The target is the hydrogenase maturation factor HypA from Chloroflexota.

Target sequence: MDGGTLKLMHEHALTQTLLELALKNAEGKRIVAVNLLLGEFSDERPEAIQFHWENISKGTQAEGAQLLFRPAQAEMKCLDCEAVFHPKDEEAECPNCKGYRVKLLSGDDVRLESIDVE

Starting minibinder sequence: NIYEEIDLKEFIEFVKKTLKRILKEYGKKMSDDEKKRVVYRFIKAYLELKEAGIPVYPPLAKALIILAIKVIVKDKDVDAGIFIFKTLMILYSQ

Co-folded model of the target and the binder:
């Protein structure tokens, strides 16, 4: 099975999870916007999420909602000095020891931040 | 040394240099945010390879970075470029 097929299935399942969460939080109200946090290191494509959302949201209170993506800062840990930091400017340098032996702690996902309801 | 793995600093520098060169060669432009996202995707790929125990040797890594960035710039497809880089690094390290 090639990686493109697995990624498409993953993107659809992720979008379904986001939709279900948004509808739960709306408590029956009509959703006009969905605010999503897109991790800086996320493999997820906003356009793929929008495509799946448009298809699966039909007939729900989320139909026609605007998806708004905001970047979420990543966290890294230096394996040499244990500092935890947010990488800046396309760098992965530890701000404490200036080393590059690092591990990604967070910032590789997409999360629901909030919804705007009518 | 041909048997030393590329470290993350050198890797980032090569990705940035190659992205700049290939954008110029193809007459394409990217915003600062788009370039930042591309570099971060390569950093994540590097860290994933290292965690999986896949050696990142300079001759192979540099060739695949060039190939991946050409796909990213020419086809405007970051996912395809990163997939090519990771998959071929894994395949040719076996």

All structures and binding effects described here are computed predictions, and none has been measured.

True or false: compared with the template (the best design so far, here the starting one), the binder mutation I43L changes predicted binding very little.

False; predicted binding deteriorates sharply. Ile43, in the binder's second helix, rests against the target's Phe41, whereas the leucine design cannot be placed reliably on HypA. The two side chains are equal in size and both hydrophobic, which suggests that shape matters here. Ile43 stays.

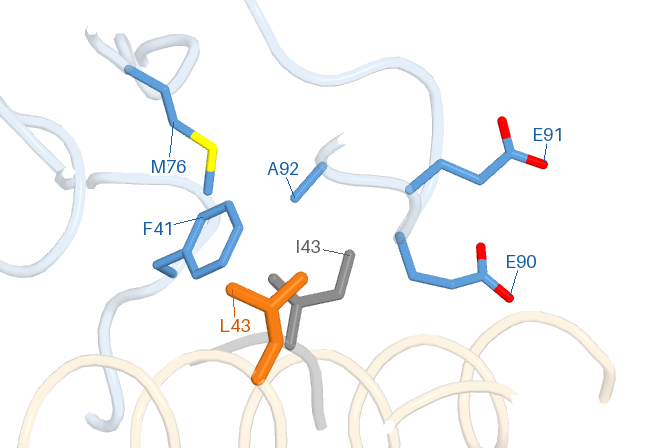
I43L is shown with the old side chain in gray, the new one in orange, and target residues including Phe41, Met76 and Glu90 in blue. Here and below, any dashes link polar atoms that lie close in one sampled model; the text follows the consensus of the predictions, so the two can differ.

Is combining I12H with I43N a neutral change as far as predicted binding goes?

No, it is predicted to be highly detrimental. Ile12, in the binder's first helix, only grazes the target's Glu90, Glu91, Ala92 and Tyr100, while binder Ile43 meets target Phe41. With both made polar, no dependable complex emerges. Lost hydrophobic packing is a plausible cause, though neither mutation can be blamed alone. Both are dropped.

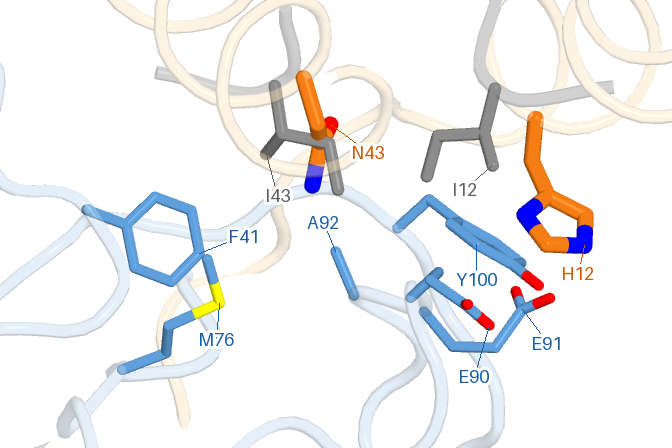
I12H and I43N are overlaid on the template's pose near target Phe41, Glu90 and Tyr100.

Is it true, as my colleague thinks, that the L47Y design should bind more poorly than the template?

Yes, it is predicted to bind far more poorly. Leu47 in the binder's second helix lies against Val102 on a target strand, and with tyrosine the binding mode becomes uncertain. A bulky ring with a polar tip may not fit where two aliphatic side chains meet, so the template keeps leucine.

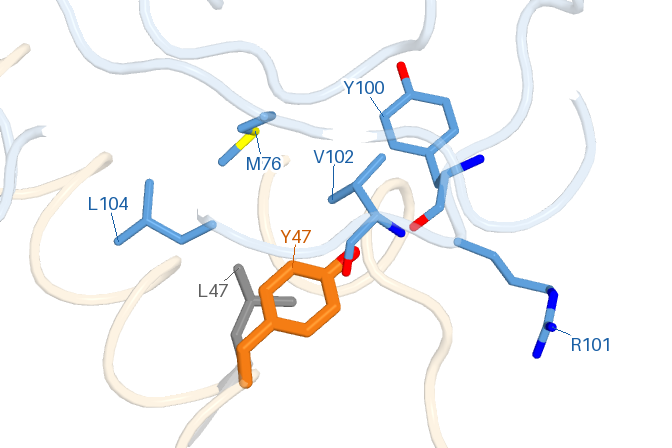
L47Y is overlaid on the template's pose beside target Met76, Val102 and Leu104.

Is T87E deleterious to modelled binding?

No, it is predicted to be about neutral. Position 87 lies in the binder's fourth helix, and neither threonine nor glutamate keeps up a contact with HypA, so the added charge probably has little to act on. The mutation is not carried forward.

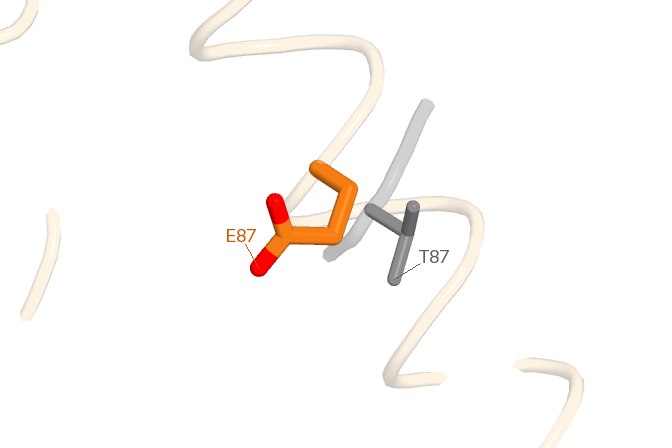
T87E is shown with no target residue near enough to draw.

Could you tell me whether the K9M design loses or gains predicted affinity relative to the template?

It loses predicted affinity. Lys9 in the binder's first helix leans on the target's Tyr100, and methionine does too, so the contacts do not explain the loss. One possibility is that lysine's positive charge suits the acidic target loop nearby. Lys9 is retained.

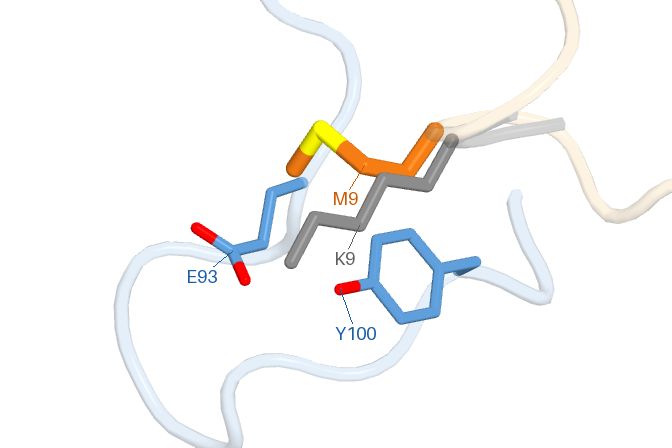
K9M is shown beside target Glu93 and Tyr100.

True or false: K36M makes very little difference to predicted binding.

False; modelled binding deteriorates. From the second helix, binder Lys36 forms a salt bridge with target Glu40 and touches target Glu90. Methionine preserves the Glu90 contact but cannot pair with a charge. Binder Lys16 and Arg37 gain hydrogen bonds to the target backbone at Glu90 and Ser42, respectively, but these apparently do not compensate. The template is unchanged.

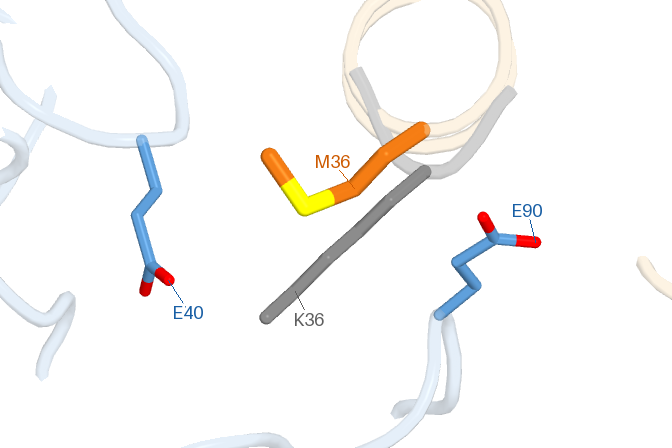
K36M is shown with target Glu40 and Glu90.

Are K9Y and F83L together neutral for predicted binding?

No, the pair is predicted to be detrimental. In the binder's first helix, Tyr9 meets target Tyr100 just as lysine does. In its fourth helix, Phe83 touches target Gly3, while the smaller leucine holds no lasting contact. The loss could come from that missing contact or, as K9M suggests, from giving up Lys9. Neither mutation is kept.

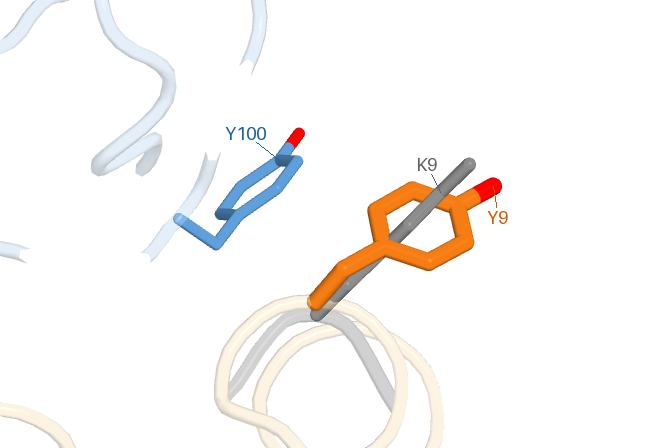
K9Y is shown next to target Tyr100.

My colleague expects a design with K36H and K44R to bind more poorly than the template. Do you agree?

Yes, predicted binding is weaker. Both mutations lie in the binder's second helix. His36 hydrogen-bonds to target Glu90 but gives up the salt bridge to Glu40. Arg44 keeps lysine's contacts with target Phe41 and Asp108 and its salt bridge to Asp43, and adds a hydrogen bond to the Phe41 backbone. Meanwhile, binder Arg41 loses its own bridge to Asp43. The lost charge pairs may outweigh the new hydrogen bonds, and the design is set aside.

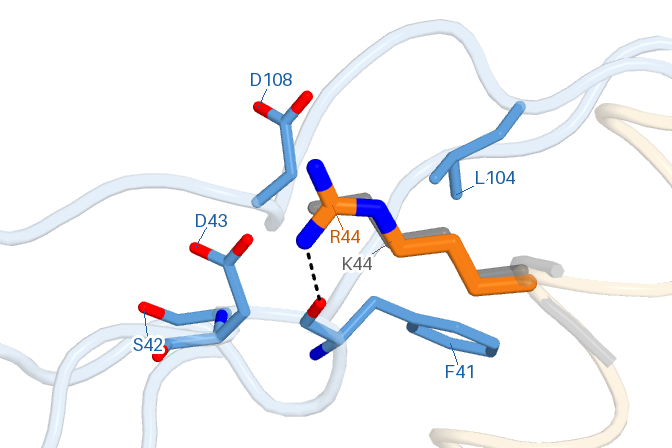
K44R is shown among target Phe41, Asp43 and Asp108.

Is the combination of K16Q and K44M deleterious to predicted binding?

Yes, severely so in the prediction. In the template, Lys16 of the first helix touches target Glu90 and pairs with Glu91, while Lys44 of the second pairs with target Asp43 and lies against Phe41 and Asp108. The new design finds no convincing position on HypA. Removing two positive charges from beside acidic loops is the likely reason, although their shares cannot be separated. Both lysines stay.

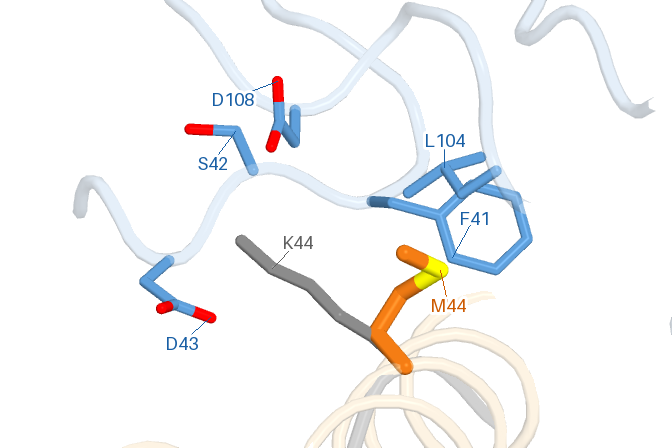
K44M is overlaid on the template's pose near target Phe41, Asp43 and Asp108.

Does a design carrying L8I and R41L gain or lose predicted affinity?

It loses a great deal of predicted affinity. Leu8 in the binder's first helix nestles against target Ala92 and Tyr100, and Arg41 in its second helix forms a salt bridge with target Asp43. The mutated complex is too uncertain to read contacts from. Altered branching at position 8, the missing charge at position 41, or both could be responsible, and neither mutation is adopted.

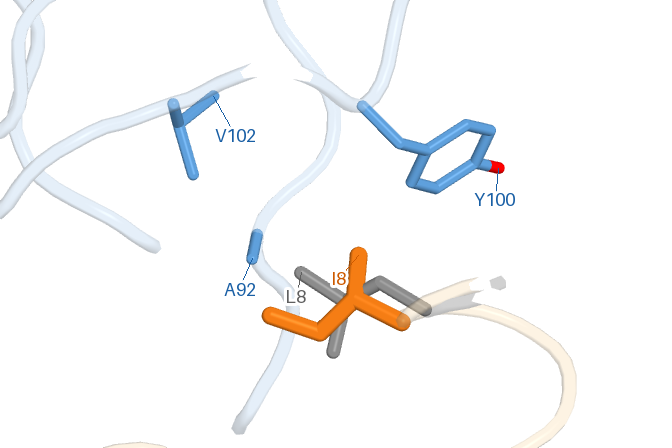
L8I is shown with target Ala92, Tyr100 and Val102.

True or false: I43M together with F83S leaves predicted binding much as it is in the template.

False; predicted binding declines. In the binder's second helix, Met43 still meets target Phe41 and also reaches Glu90, but nearby binder Leu47 loses its hold on target Val102. In the fourth helix, Ser83 lacks phenylalanine's contact with target Gly3. A contact gained in one place seems not to repay the packing lost in others, though the effects of the two mutations are entangled. The template stands.

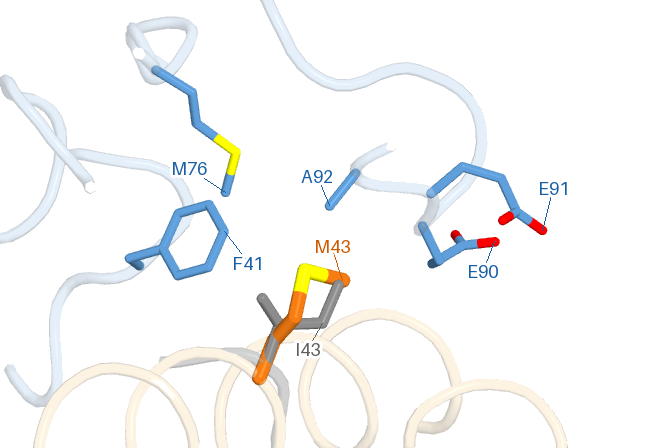
I43M is shown near target Phe41, Met76 and Glu90.

Is D79K a neutral change as far as modelled binding goes?

Yes, it is predicted to be roughly neutral. Asp79 in the binder's fourth helix forms a salt bridge with target Arg45 but also sits near the like charge of target Glu11. Lysine sheds both interactions and touches target Asp43. Elsewhere, binder Tyr40 gains a hydrogen bond to the backbone of target Pro87, and binder Lys44 loses its bridge to Asp43. These changes may simply cancel, and Asp79 remains.

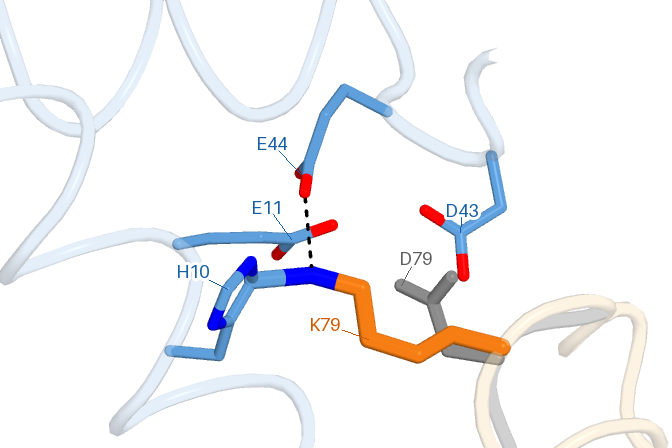
D79K is shown with the old binder laid onto the new pose, near target His10, Glu11, Asp43 and Glu44.

Is my colleague right to expect the R37W design to bind more poorly than the template?

No, it is predicted to bind more strongly. Arg37 in the binder's second helix has no stable partner on HypA, whereas tryptophan settles against the target's Arg45. A broad aromatic ring is a good surface for an arginine to lie on, and replacing Arg37 may also ease repulsion between positive charges. The R37W design becomes the template.

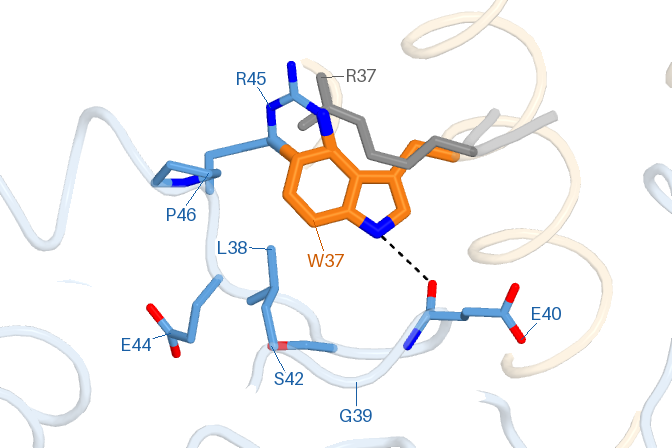
R37W is shown among target residues including Glu40, Ser42, Arg45 and Pro46.

Is adding L8F and V39I deleterious to predicted binding?

Yes, the predicted loss is large. In the binder's first helix, Phe8 keeps leucine's contacts with target Ala92 and Tyr100 and adds Val102. In its second helix, Ile39 touches target Glu90 as valine does. The contacts therefore do not account for the result, although either larger side chain might strain a close fit. The template keeps R37W alone.

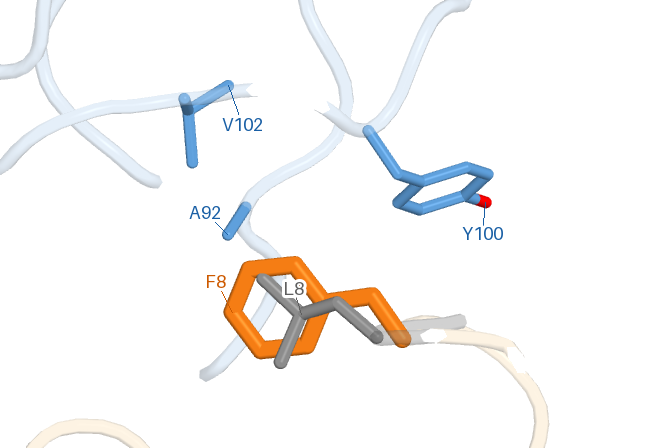
L8F is shown beside target Ala92, Tyr100 and Val102.

I would be grateful to know whether I82M raises or lowers predicted affinity.

Neither; computed affinity is about the same. Position 82 in the binder's fourth helix makes no persistent contact with the target as either isoleucine or methionine, which probably explains why the swap matters so little. It is not taken up.

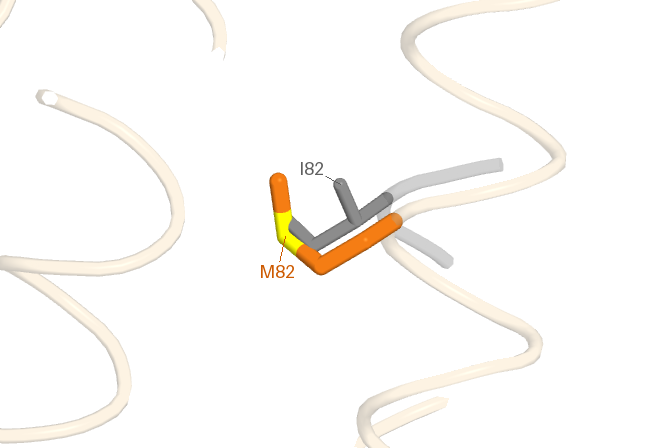
I82M is shown without target residues, as none is close enough to draw.

True or false: compared with the template, Y40K plus A80K changes predicted binding very little.

False; predicted binding improves. Tyr40 in the binder's second helix lies against target Glu40, Phe41 and Glu90 and hydrogen-bonds to the Glu90 backbone. Lysine gives up that bond but forms a salt bridge with target Glu40 while touching Phe41, Asp89 and Glu90. Binder Lys36 also gains contact with target Asp89, and binder Ile43 with target Glu90.

Lysine seems well matched to this site, offering a hydrocarbon stem to the aromatic ring and a positive tip to the acids. Position 80, in the binder's fourth helix, has no regular target contact before or after. The contacts thus point to Y40K, but without a design that separates the two, A80K may contribute as well. Both join R37W in the template.

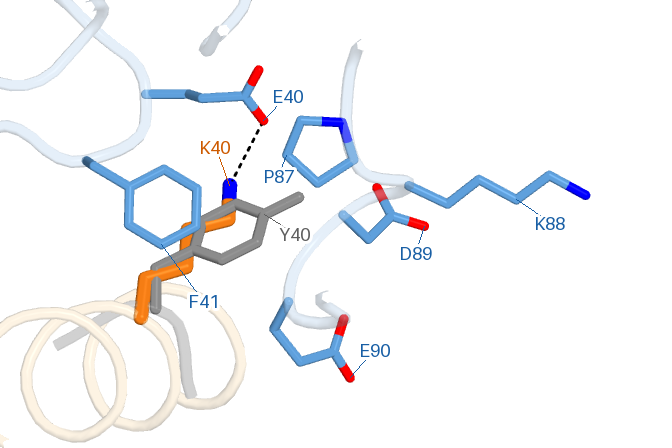
Y40K is shown with target Glu40, Phe41, Asp89 and Glu90.

On this new template, is I82M neutral for predicted binding?

Yes, the prediction is again essentially neutral. Even with Lys80 nearby in the binder's fourth helix, neither Ile82 nor Met82 engages HypA consistently. Isoleucine stays.

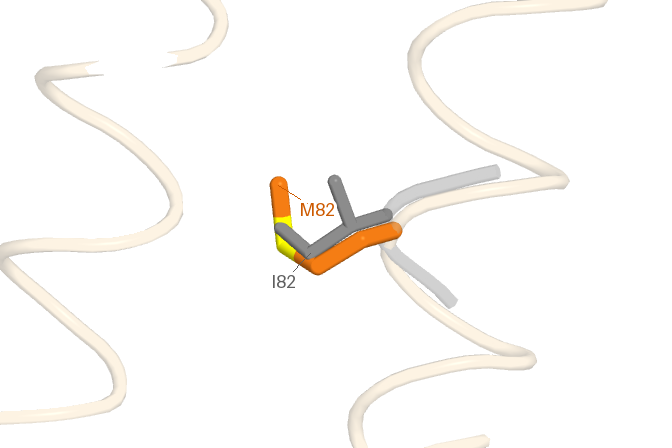
I82M is shown on the new template, with no target residue within drawing range.

My colleague thinks the R41H design should bind more poorly than the template. What is your opinion?

The prediction agrees with your colleague, and by a wide margin. Arg41 in the binder's second helix forms a salt bridge with target Asp43. Histidine still touches Asp43 and hydrogen-bonds to the backbone of target Ser42, but the bridge is gone. Binder Trp37 loses its own hydrogen bond to that backbone while gaining contact with Asp43. A shorter, mostly uncharged side chain appears to be a poor substitute here, so Arg41 is kept.

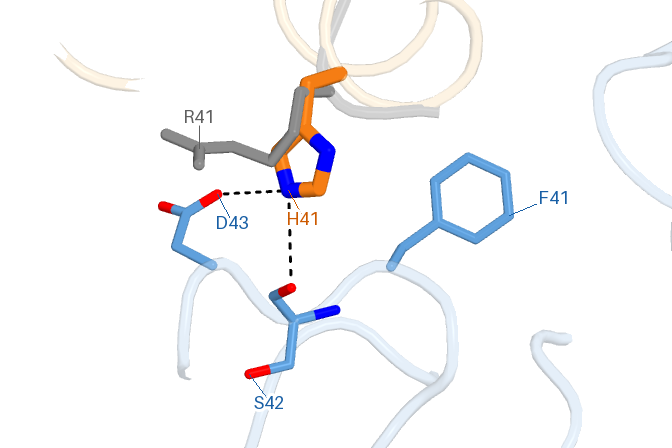
R41H is shown beside target Phe41, Ser42 and Asp43.

Are L8K and K9N together deleterious to modelled binding?

Yes, they are predicted to be strongly deleterious. In the template's first helix, Leu8 covers target Ala92 and Tyr100, and Lys9 also rests on Tyr100. With both replaced, the binder has no trustworthy placement. A charge at position 8 may disrupt a hydrophobic patch, and asparagine lacks lysine's reach and charge, but either could dominate. Both mutations are discarded.

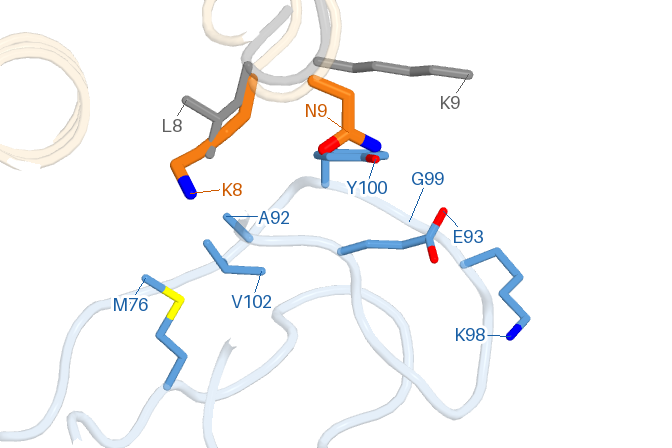
L8K and K9N are overlaid on the template's pose near target Ala92, Tyr100 and Val102.

The best design overall carries R37W, Y40K and A80K. It is predicted to bind far better than the starting design, and its interface is modelled with confidence.

Final sequence: NIYEEIDLKEFIEFVKKTLKRILKEYGKKMSDDEKKWVVKRFIKAYLELKEAGIPVYPPLAKALIILAIKVIVKDKDVDKGIFIFKTLMILYSQ

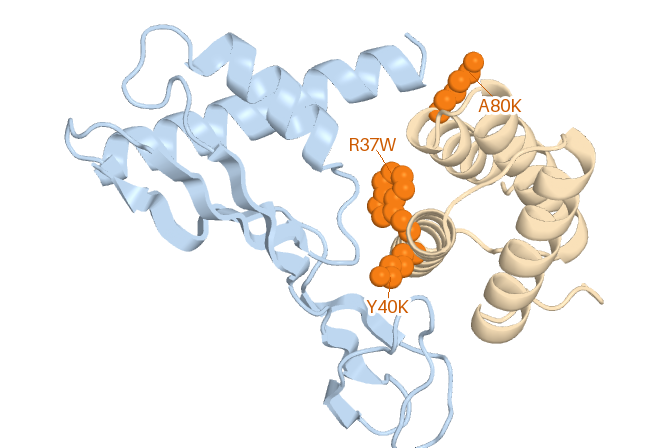
The whole final complex is shown with the target in pale blue, the binder in pale orange, and the side chains that differ from the start as orange spheres.

Against HypA, the predictions favor a binder that presents long, positively charged side chains to the acidic loops, chiefly from its second helix. In the final design, binder Lys36 pairs with target Asp89, Lys40 with target Glu40, Arg41 with target Asp43, and Lys44 with target Asp43 and Asp108. From the first helix, Lys16 pairs with target Glu90. Where the target offers its own positive charge, at Arg45, the favored partner is aromatic: binder Trp37, which also hydrogen-bonds to the backbone of target Ser42.

The predictions also favor keeping the aliphatic side chains in their existing shapes: binder Ile43 against target Phe41, and Leu47 against target Val102. Binder Lys9 is preferred against target Tyr100. Binder Leu8 on target Ala92 and Tyr100, Val39 on target Glu90 and Phe83 on target Gly3 also seem worth keeping, though they are only ever mutated alongside other positions.

The changes to avoid, by these predictions, are removing the interface's positive charges, even in exchange for hydrogen bonds, and making its aliphatic residues bulkier, polar or differently branched. The mutations tried at binder positions 79, 82 and 87 make little predicted difference.